The starting design is a 74-residue helical minibinder, and its target is a helix-turn-helix protein. The binder has no reliably predicted position on the target, so we begin without any contacts to go on.

Target sequence: MFKNQADGRKNLVGIKIHEVRKARGISQRQVADDLNEMGLIIDKNAVQRMESGQRFITDIELITIAKYLDIPLNELMASFSK

Starting design: QRERNRAANEAFLARLEAGDREGALRLIEERLERLAARDPNSPAYQFYHFVRVGIRVGLPPEDFRENLPDSPPY

Co-folded model of the target and the binder:
């Protein structure tokens, strides 16, 4: 499982970010707008690429997004299982 | 291979448990540097990148032990 995802993805935690965002009914545009208010300058396309694994998620981005979506970092650890 | 990966996790955890956060970070940074030279998109790189975040924000060692896989993915 990880072998195939690693070949095509530049991040693994974006899968969980997508799941939580969808569950809360928040659009990618809303996420980008709210993250800008928190000091993280990214646009809707960056959020989409994070979720689809097309871009790296930096440490600052990861911390800010997890705080915004209220995702405990220990829950994100499951992204590395299997 | 799996035993080496498990030993790698125990190394940074032992340093955190001893209160040596800077030593744990240094170990993780060294591994990230080697992994980046091979393949920065690898699951192992993503794993240690996440570990670095956790150490920097001050996650206690038990959070890693209870929730993180015993070894990085290949």
């Amino acid at each position: 499982m990880f072998k195939n995802q690693a070949d095509g993805r530049k991040n693994l935690v974006g899968i969980k970010i997508h799941e939580v965002r969808k569950a809360r009914g928040i659009s990618q545009r809303q996420v980008a707008d709210d993250l800008n208010e928190m000091g993280l300058i990214i646009d809707k396309n960056a959020v989409q690429r994070m979720e689809s694994g097309q871009r790296f998620i930096t440490d600052i981005e990861l911390i800010t997004i997890a705080k915004y979506l209220d995702i405990p970092l220990n829950e994100l650890m499951a992204s590395f299982s299997k | 291979q799996r035993e080496r990966n498990r030993a790698a996790n125990e190394a940074f955890l032992a340093r955190l448990e001893a209160g040596d956060r800077e030593g744990a970070l240094r170990l993780i940074e060294e591994r990230l540097e080697r992994l980046a030279a091979r393949d920065p998109n690898s699951p192992a790189y993503q794993f240690y990148h996440f570990v670095r975040v956790g150490i920097r924000v001050g996650l206690p060692p038990e959070d890693f032990r209870e929730n993180l896989p015993d070894s990085p993915p290949y």

All structures and binding outcomes here are computed, not measured. Mutations are always in the binder, and each trial is built on and compared with the running best.

## Trial 1: H49A/F50Q

Problem: Binder H49 and F50 are ring-bearing neighbors on helix 3, with no established contacts. What does H49A/F50Q do?

Solution: The variant underperforms in silico and is dropped. It still has no dependable pose, so contacts cannot explain the result.

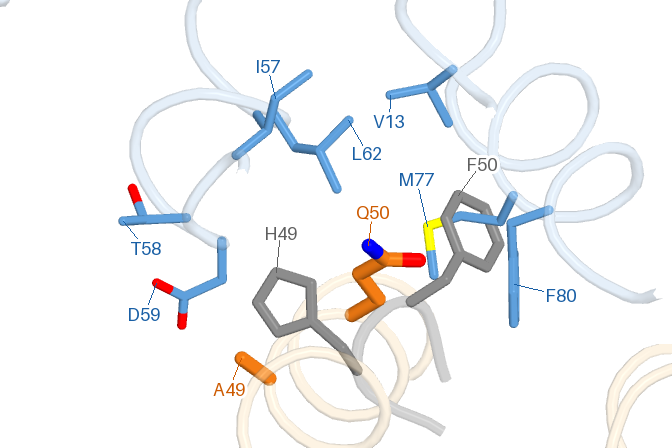
H49A/F50Q near target D59, L62 and M77, with old side chains in gray, new ones in orange and target residues in blue. In every panel, a dashed line is a polar contact in that particular model; the text follows the consensus of the predictions, so the two can differ.

## Trial 2: N41D/F64M/N67T/P69Y

Problem: Binder N41 and P69 lie in loops, and F64 and N67 on helix 4, all without known partners. How does N41D/F64M/N67T/P69Y fare?

Solution: Predicted affinity is lower, and the starting design stays. Again, no clear binding mode emerges to suggest why.

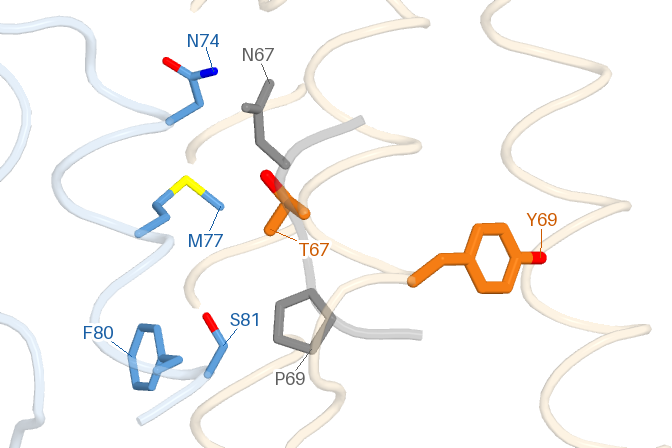
N67T and P69Y with target N74, M77 and F80.

## Trial 3: P43R/F50L

Problem: Neither P43 nor F50, both on binder helix 3, has a defined contact. What happens with P43R/F50L?

Solution: This is a better predicted binder and becomes the running best, now with a credible pose. R43 rests against target A6 and F80 and hydrogen-bonds to the backbone of F80 and K82. L50 meets target L62 and L76. Arginine supplies hydrogen-bond donors that proline lacks, and leucine may fit this hydrophobic patch better than a rigid ring, though the credit cannot be divided.

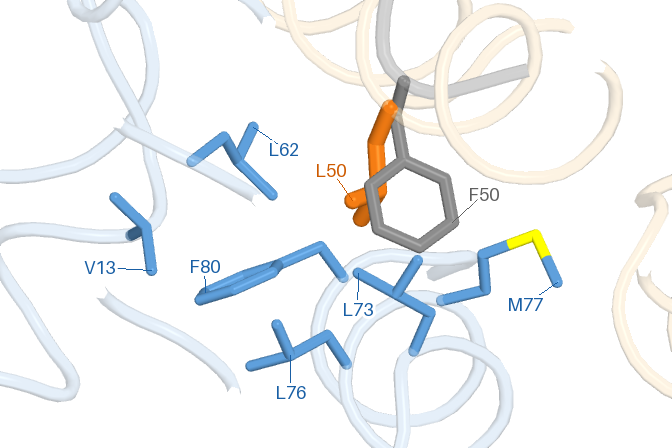
F50L with target L62, L76 and F80.

## Trial 4: N41L/Q46V/V57A/D63H

Problem: Binder N41 touches target G8, while Q46 lies along target K10, N11 and L12, hydrogen-bonding to K10's backbone. V57 contacts target I63 and L73, and D63 contacts target N74. What comes of N41L/Q46V/V57A/D63H?

Solution: Predicted affinity is much lower, the pose becomes uncertain, and the variant is discarded. Valine cannot make Q46's side-chain hydrogen bond, which is one possible cause among these mutations.

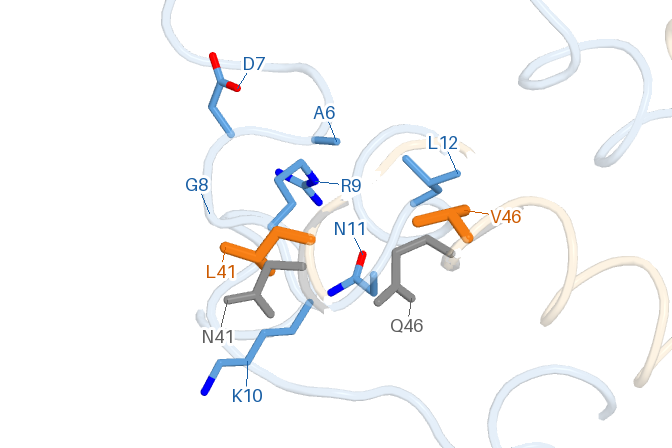
Q46V and N41L laid onto the earlier pose, beside target G8, K10, N11 and L12.

## Trial 5: L50E/D63E

Problem: Binder L50 sits against target L62 and L76, and D63 against target N74. How does L50E/D63E compare?

Solution: It underperforms badly in silico, loses its defined pose and is set aside. D63E merely lengthens an acid, so the likelier cause is L50E, which would bury a charge among leucines.

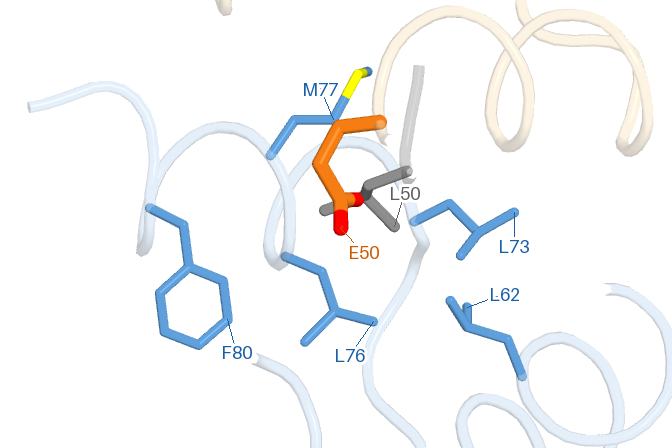
L50E superimposed on the earlier pose, with target L62 and L76.

## Trial 6: F64M/N67Y

Problem: On binder helix 4, F64 contacts target M77, while N67 touches target M77 and A78 and hydrogen-bonds to N74's backbone. What is the effect of F64M/N67Y?

Solution: We expect a far weaker binder, with no settled placement, so neither mutation is kept. Tyrosine may be too bulky to keep asparagine's hydrogen bond, and methionine gives up a flat packing surface.

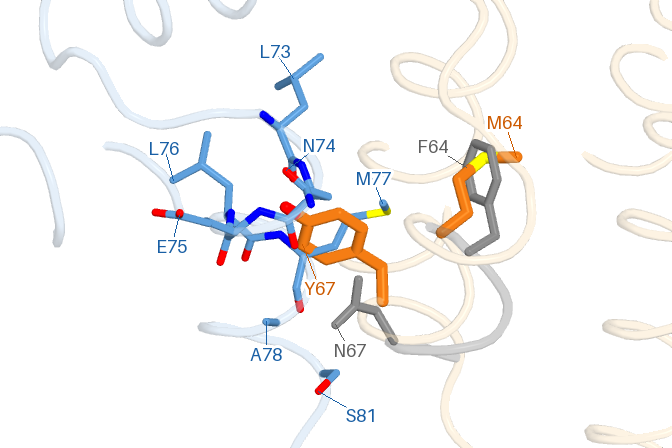
N67Y and F64M laid onto the earlier pose, near target N74, M77 and A78.

## Trial 7: S42A/L50P

Problem: Binder S42 is a loop residue with no consistent target partner, and L50 contacts target L62 and L76. What does S42A/L50P do?

Solution: The pair is computed to be highly unfavorable and is rejected, with no reliable pose left. Proline lacks a backbone NH, so it probably distorts helix 3 as well as removing leucine's packing.

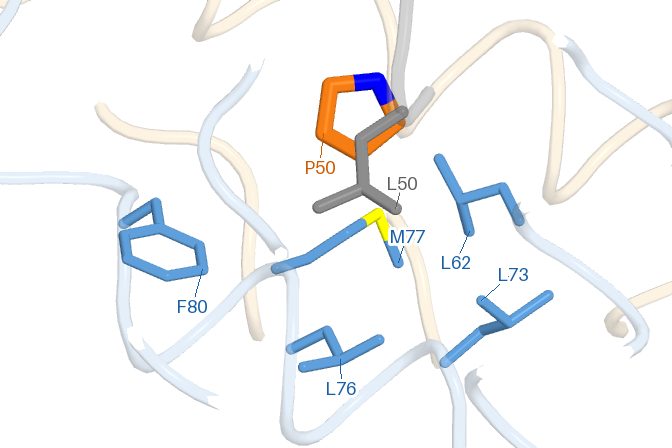
L50P overlaid on the earlier pose, with target L62 and L76.

## Trial 8: R43W/F64W

Problem: Binder R43 touches target A6 and F80 and hydrogen-bonds to the backbone of F80 and K82, while F64 meets target M77. How does R43W/F64W perform?

Solution: It is a poorer predicted binder and goes no further. W43 contacts target L12 and F80, and W64 still reaches M77. However, the arginine's hydrogen bonds are gone and binder F47 leaves M77, losses that the larger rings apparently do not repay.

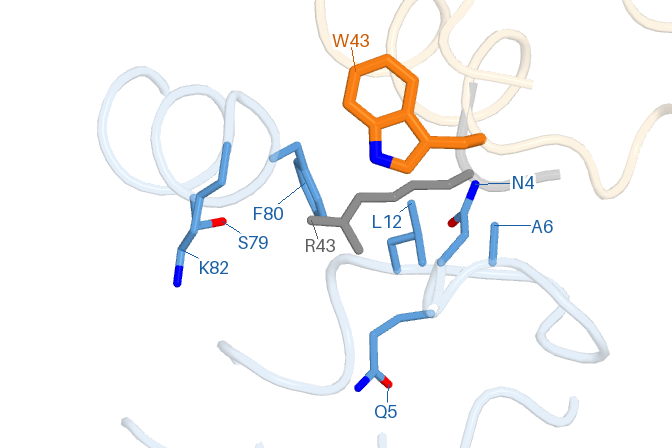
R43W with target A6, L12, F80 and K82.

## Trial 9: R43P/H49S/L50A/R52Y

Problem: On binder helix 3, R43 bonds to the target's backbone, and L50 contacts target L62 and L76. H49 touches target F56 and hydrogen-bonds to target D59, with which R52 forms a salt bridge. What follows from R43P/H49S/L50A/R52Y?

Solution: Predicted affinity drops steeply, and the running best stands. The pose is no longer dependable, plausibly because polar anchors and hydrophobic bulk disappear together.

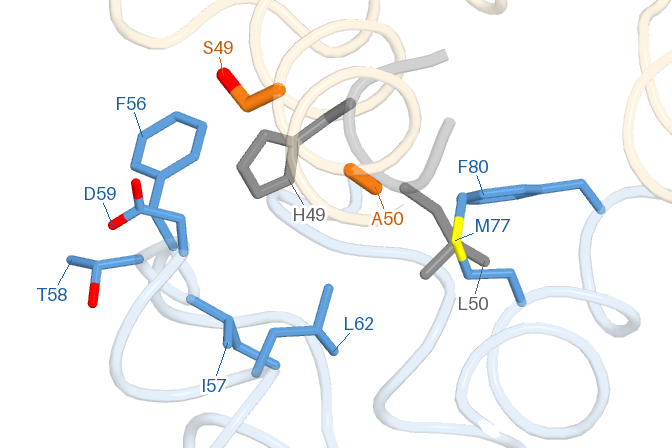
L50A and H49S with target F56, D59 and L62.

## Trial 10: R56K/N67D

Problem: Binder R56 forms a salt bridge with target D59, and N67 hydrogen-bonds to the backbone of target N74. How does the chemically conservative R56K/N67D fare?

Solution: It is a much poorer predicted binder, cannot be placed reliably, and is dropped. Aspartate cannot donate a hydrogen bond as asparagine does, and lysine keeps arginine's charge but not its geometry. Either could matter.

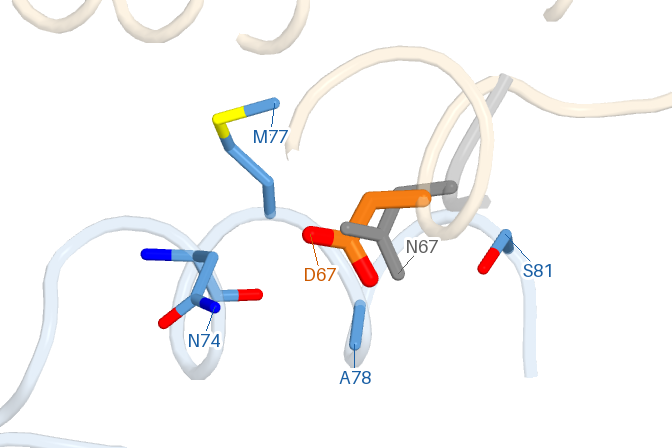
N67D with target N74, M77 and A78.

## Trial 11: G54L

Problem: Binder G54, on helix 3, only grazes target L73. What happens when G54L adds a side chain?

Solution: The mutation is computed to be unfavorable and is not adopted here. L54 reaches target L73 and M77, and binder L50 gains F80, but R43 loses its hold on F80 and F47 leaves M77. In this setting, the added bulk seems to displace useful contacts.

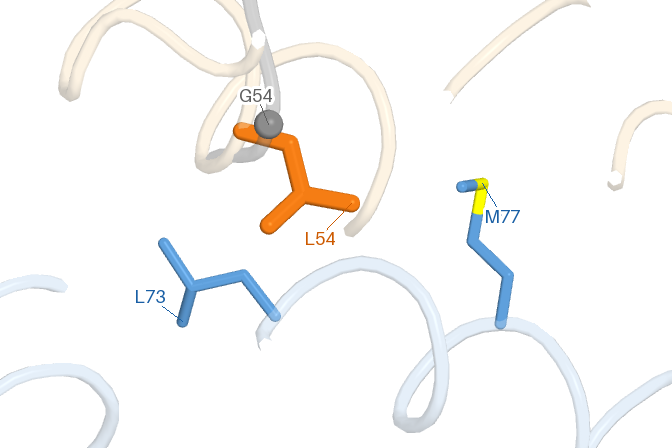
G54L with target L73 and M77.

## Trial 12: F12W/H49W/G54L/P72I

Problem: Binder F12, on helix 1, and P72, in a loop, have no lasting target contacts. H49 meets target F56 and D59, and G54 brushes target L73. What does F12W/H49W/G54L/P72I do?

Solution: The combination outperforms the running best in silico and replaces it. W49 spreads over target T58, D59 and L62, L54 contacts L73 and M77, and I72 reaches F80, while W12 has no steady partner. Binder Q46 shifts its backbone hydrogen bonding from target K10 to R9 and L12. Broader hydrophobic coverage probably helps. Since G54L alone lowered predicted affinity, its companions appear to accommodate or outweigh it.

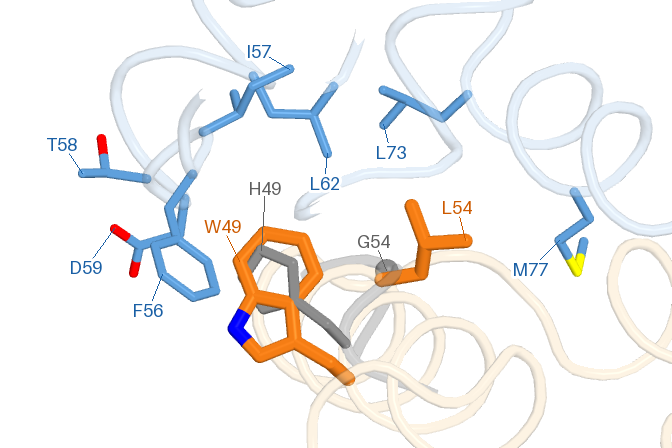
H49W and G54L with target T58, D59, L62, L73 and M77.

## Trial 13: Q1S/V57A

Problem: Binder Q1 makes no persistent target contact, and V57, on helix 3, leans on target I63. How does Q1S/V57A compare?

Solution: Predicted affinity is higher, and both mutations carry forward. S1 remains without a partner and A57 just skims target I63 and L73, but binder L59 now contacts L73. A smaller residue may let the surfaces settle together. V57A also appeared in trial 4, where other mutations or the different background may have obscured its effect.

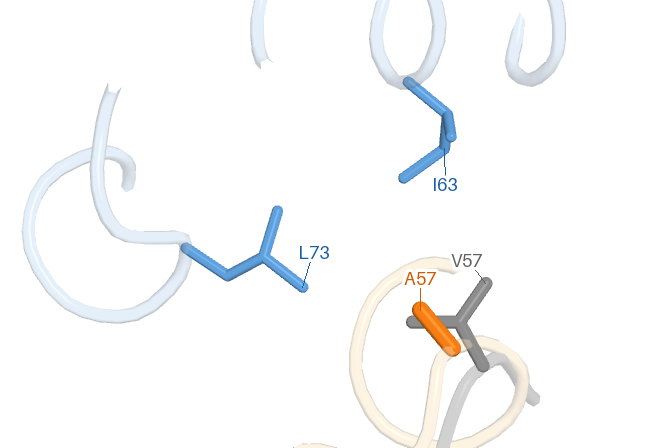
V57A with target I63 and L73.

## Trial 14: R43E/Q46I

Problem: Binder R43 hydrogen-bonds to the backbone of target F80, and Q46 to that of target R9 and L12. What is the effect of R43E/Q46I?

Solution: The variant is expected to be a far weaker binder and is discarded. Its pose is unresolved. Neither new side chain can donate hydrogen bonds to backbone carbonyls, a likely reason.

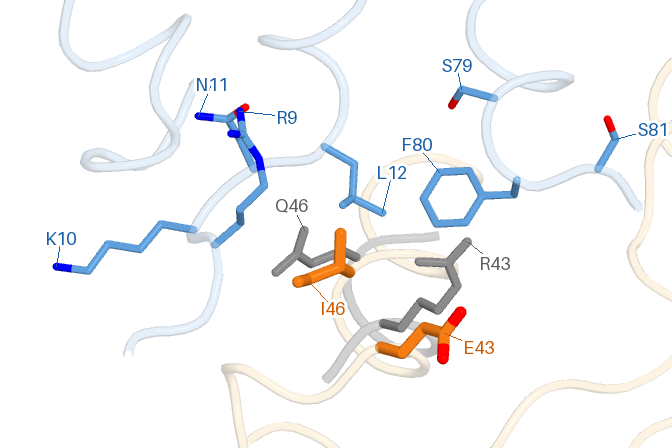
Q46I and R43E with target R9, L12 and F80.

## Trial 15: F47A/V53L/L59F/F64L

Problem: Binder F47 contacts target M77 and F80, and F64 also meets M77. V53 touches target D59 and I63, and L59 touches target L73 and N74. What comes of F47A/V53L/L59F/F64L?

Solution: It underperforms by a wide margin in silico, has no trustworthy pose, and is not kept. Removing the rings around target M77 while enlarging other residues may spoil the fit, even though every side chain stays nonpolar.

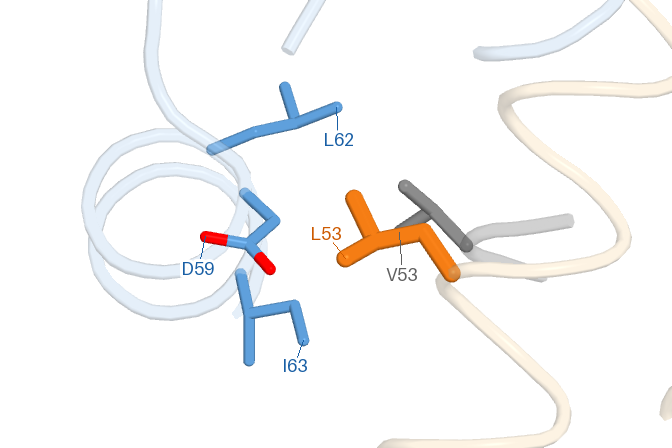
V53L with target D59, L62 and I63.

## Trial 16: W49I/P69R

Problem: Binder W49 covers target I57, T58, D59 and L62, and P69, in a loop, rests on target F80. How does W49I/P69R fare?

Solution: Predicted affinity is far lower, the placement turns uncertain, and the running best holds. Isoleucine probably cannot span tryptophan's footprint, and arginine may both loosen the loop and suit F80 less well.

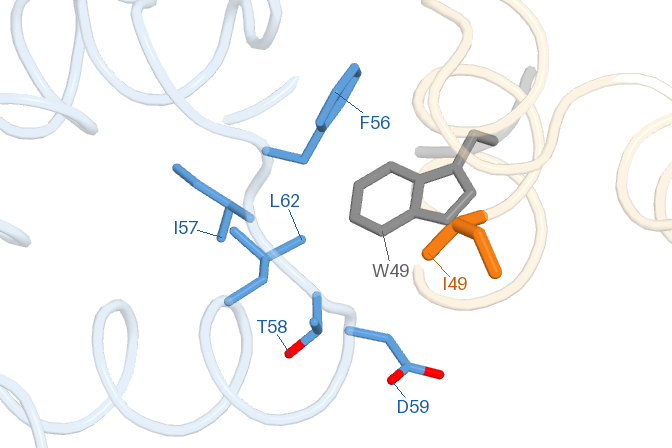
W49I with target I57, T58, D59 and L62.

## Trial 17: F47D/L50P

Problem: Binder F47 and L50 both contact target M77 and F80, and L50 also reaches V13 and L76. What does F47D/L50P do?

Solution: These mutations are computed to be strongly unfavorable and are dropped. No firm pose remains, as might follow from putting a charge and a helix breaker into the hydrophobic center.

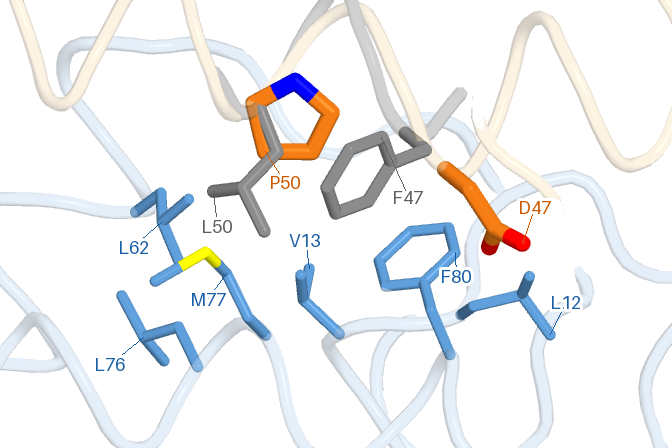
L50P and F47D laid onto the earlier pose, with target V13, L76, M77 and F80.

## Trial 18: S71D

Problem: Binder S71 lies in the C-terminal loop without a regular target contact. What happens with S71D?

Solution: The variant is expected to be a stronger binder and becomes the running best. D71 makes only glancing contact with target F2, K3 and F80. Meanwhile, binder R43 gains a hydrogen bond to the backbone of target K3 and a backbone-to-backbone bond with N4. The acid may attract K3 and help draw in the target's N-terminal segment, although no salt bridge is seen.

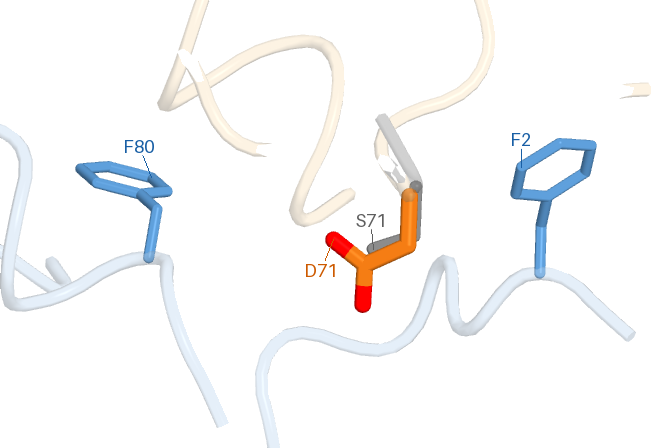
S71D with target F2 and F80.

## Trial 19: R43L

Problem: Binder R43 hydrogen-bonds to the backbone of target K3, N4 and F80 and lies against N4, Q5 and L12. How does R43L compare?

Solution: It is a poorer predicted binder, so arginine stays. L43 contacts target F2, L12 and F80, but the hydrogen bonds vanish and binder Q46 loses target N11. This lone mutation suggests that hydrophobic packing cannot replace arginine's polar links.

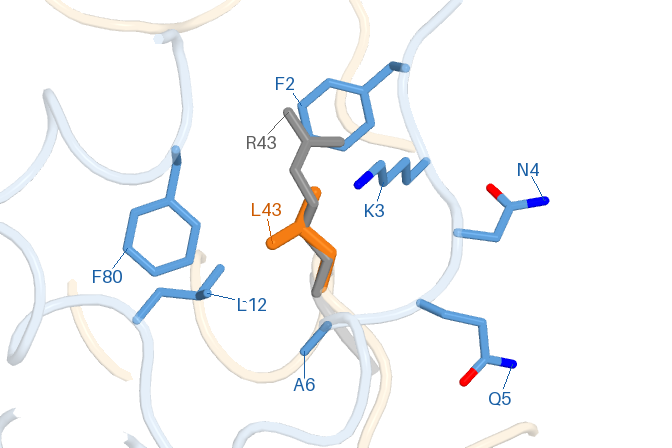
R43L with target F2, K3, N4, L12 and F80.

## The final design

The overall best comes from trial 18 and carries Q1S/F12W/P43R/H49W/F50L/G54L/V57A/S71D/P72I. Its predicted affinity is far higher than the starting design's, and its interface is modelled with confidence.

Final sequence: SRERNRAANEAWLARLEAGDREGALRLIEERLERLAARDPNSRAYQFYWLVRVLIRAGLPPEDFRENLPDDIPY

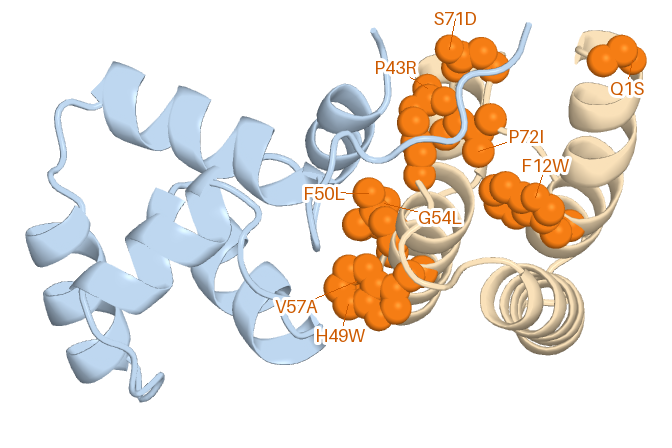
The final complex, with the target in pale blue, the binder in pale orange and side chains that differ from the start as orange spheres.

## What this target wants

The predictions favor a hydrophobic helix face against target V13, L73, L76, M77 and F80. Binder F47 and L50 form its center, with L54, L59, F64, P69 and I72 around them. Beside these, a broad ring at binder position 49 covers target F56, T58, D59 and L62, and V53 meets I63.

At the edge, the predictions favor hydrogen-bond donors that reach the target's backbone: binder R43 for K3 and F80, and Q46 for R9 and L12. An acid at binder position 71 is also favored, and a small residue at 57 may help.

They disfavor replacing those donors with nonpolar or acidic side chains, putting charge or proline into the hydrophobic center, and shrinking the aromatics. Added bulk needs checking in context, as G54L shows. Most of these preferences are inferred from mutations made together, so the evidence is most direct for R43 and D71.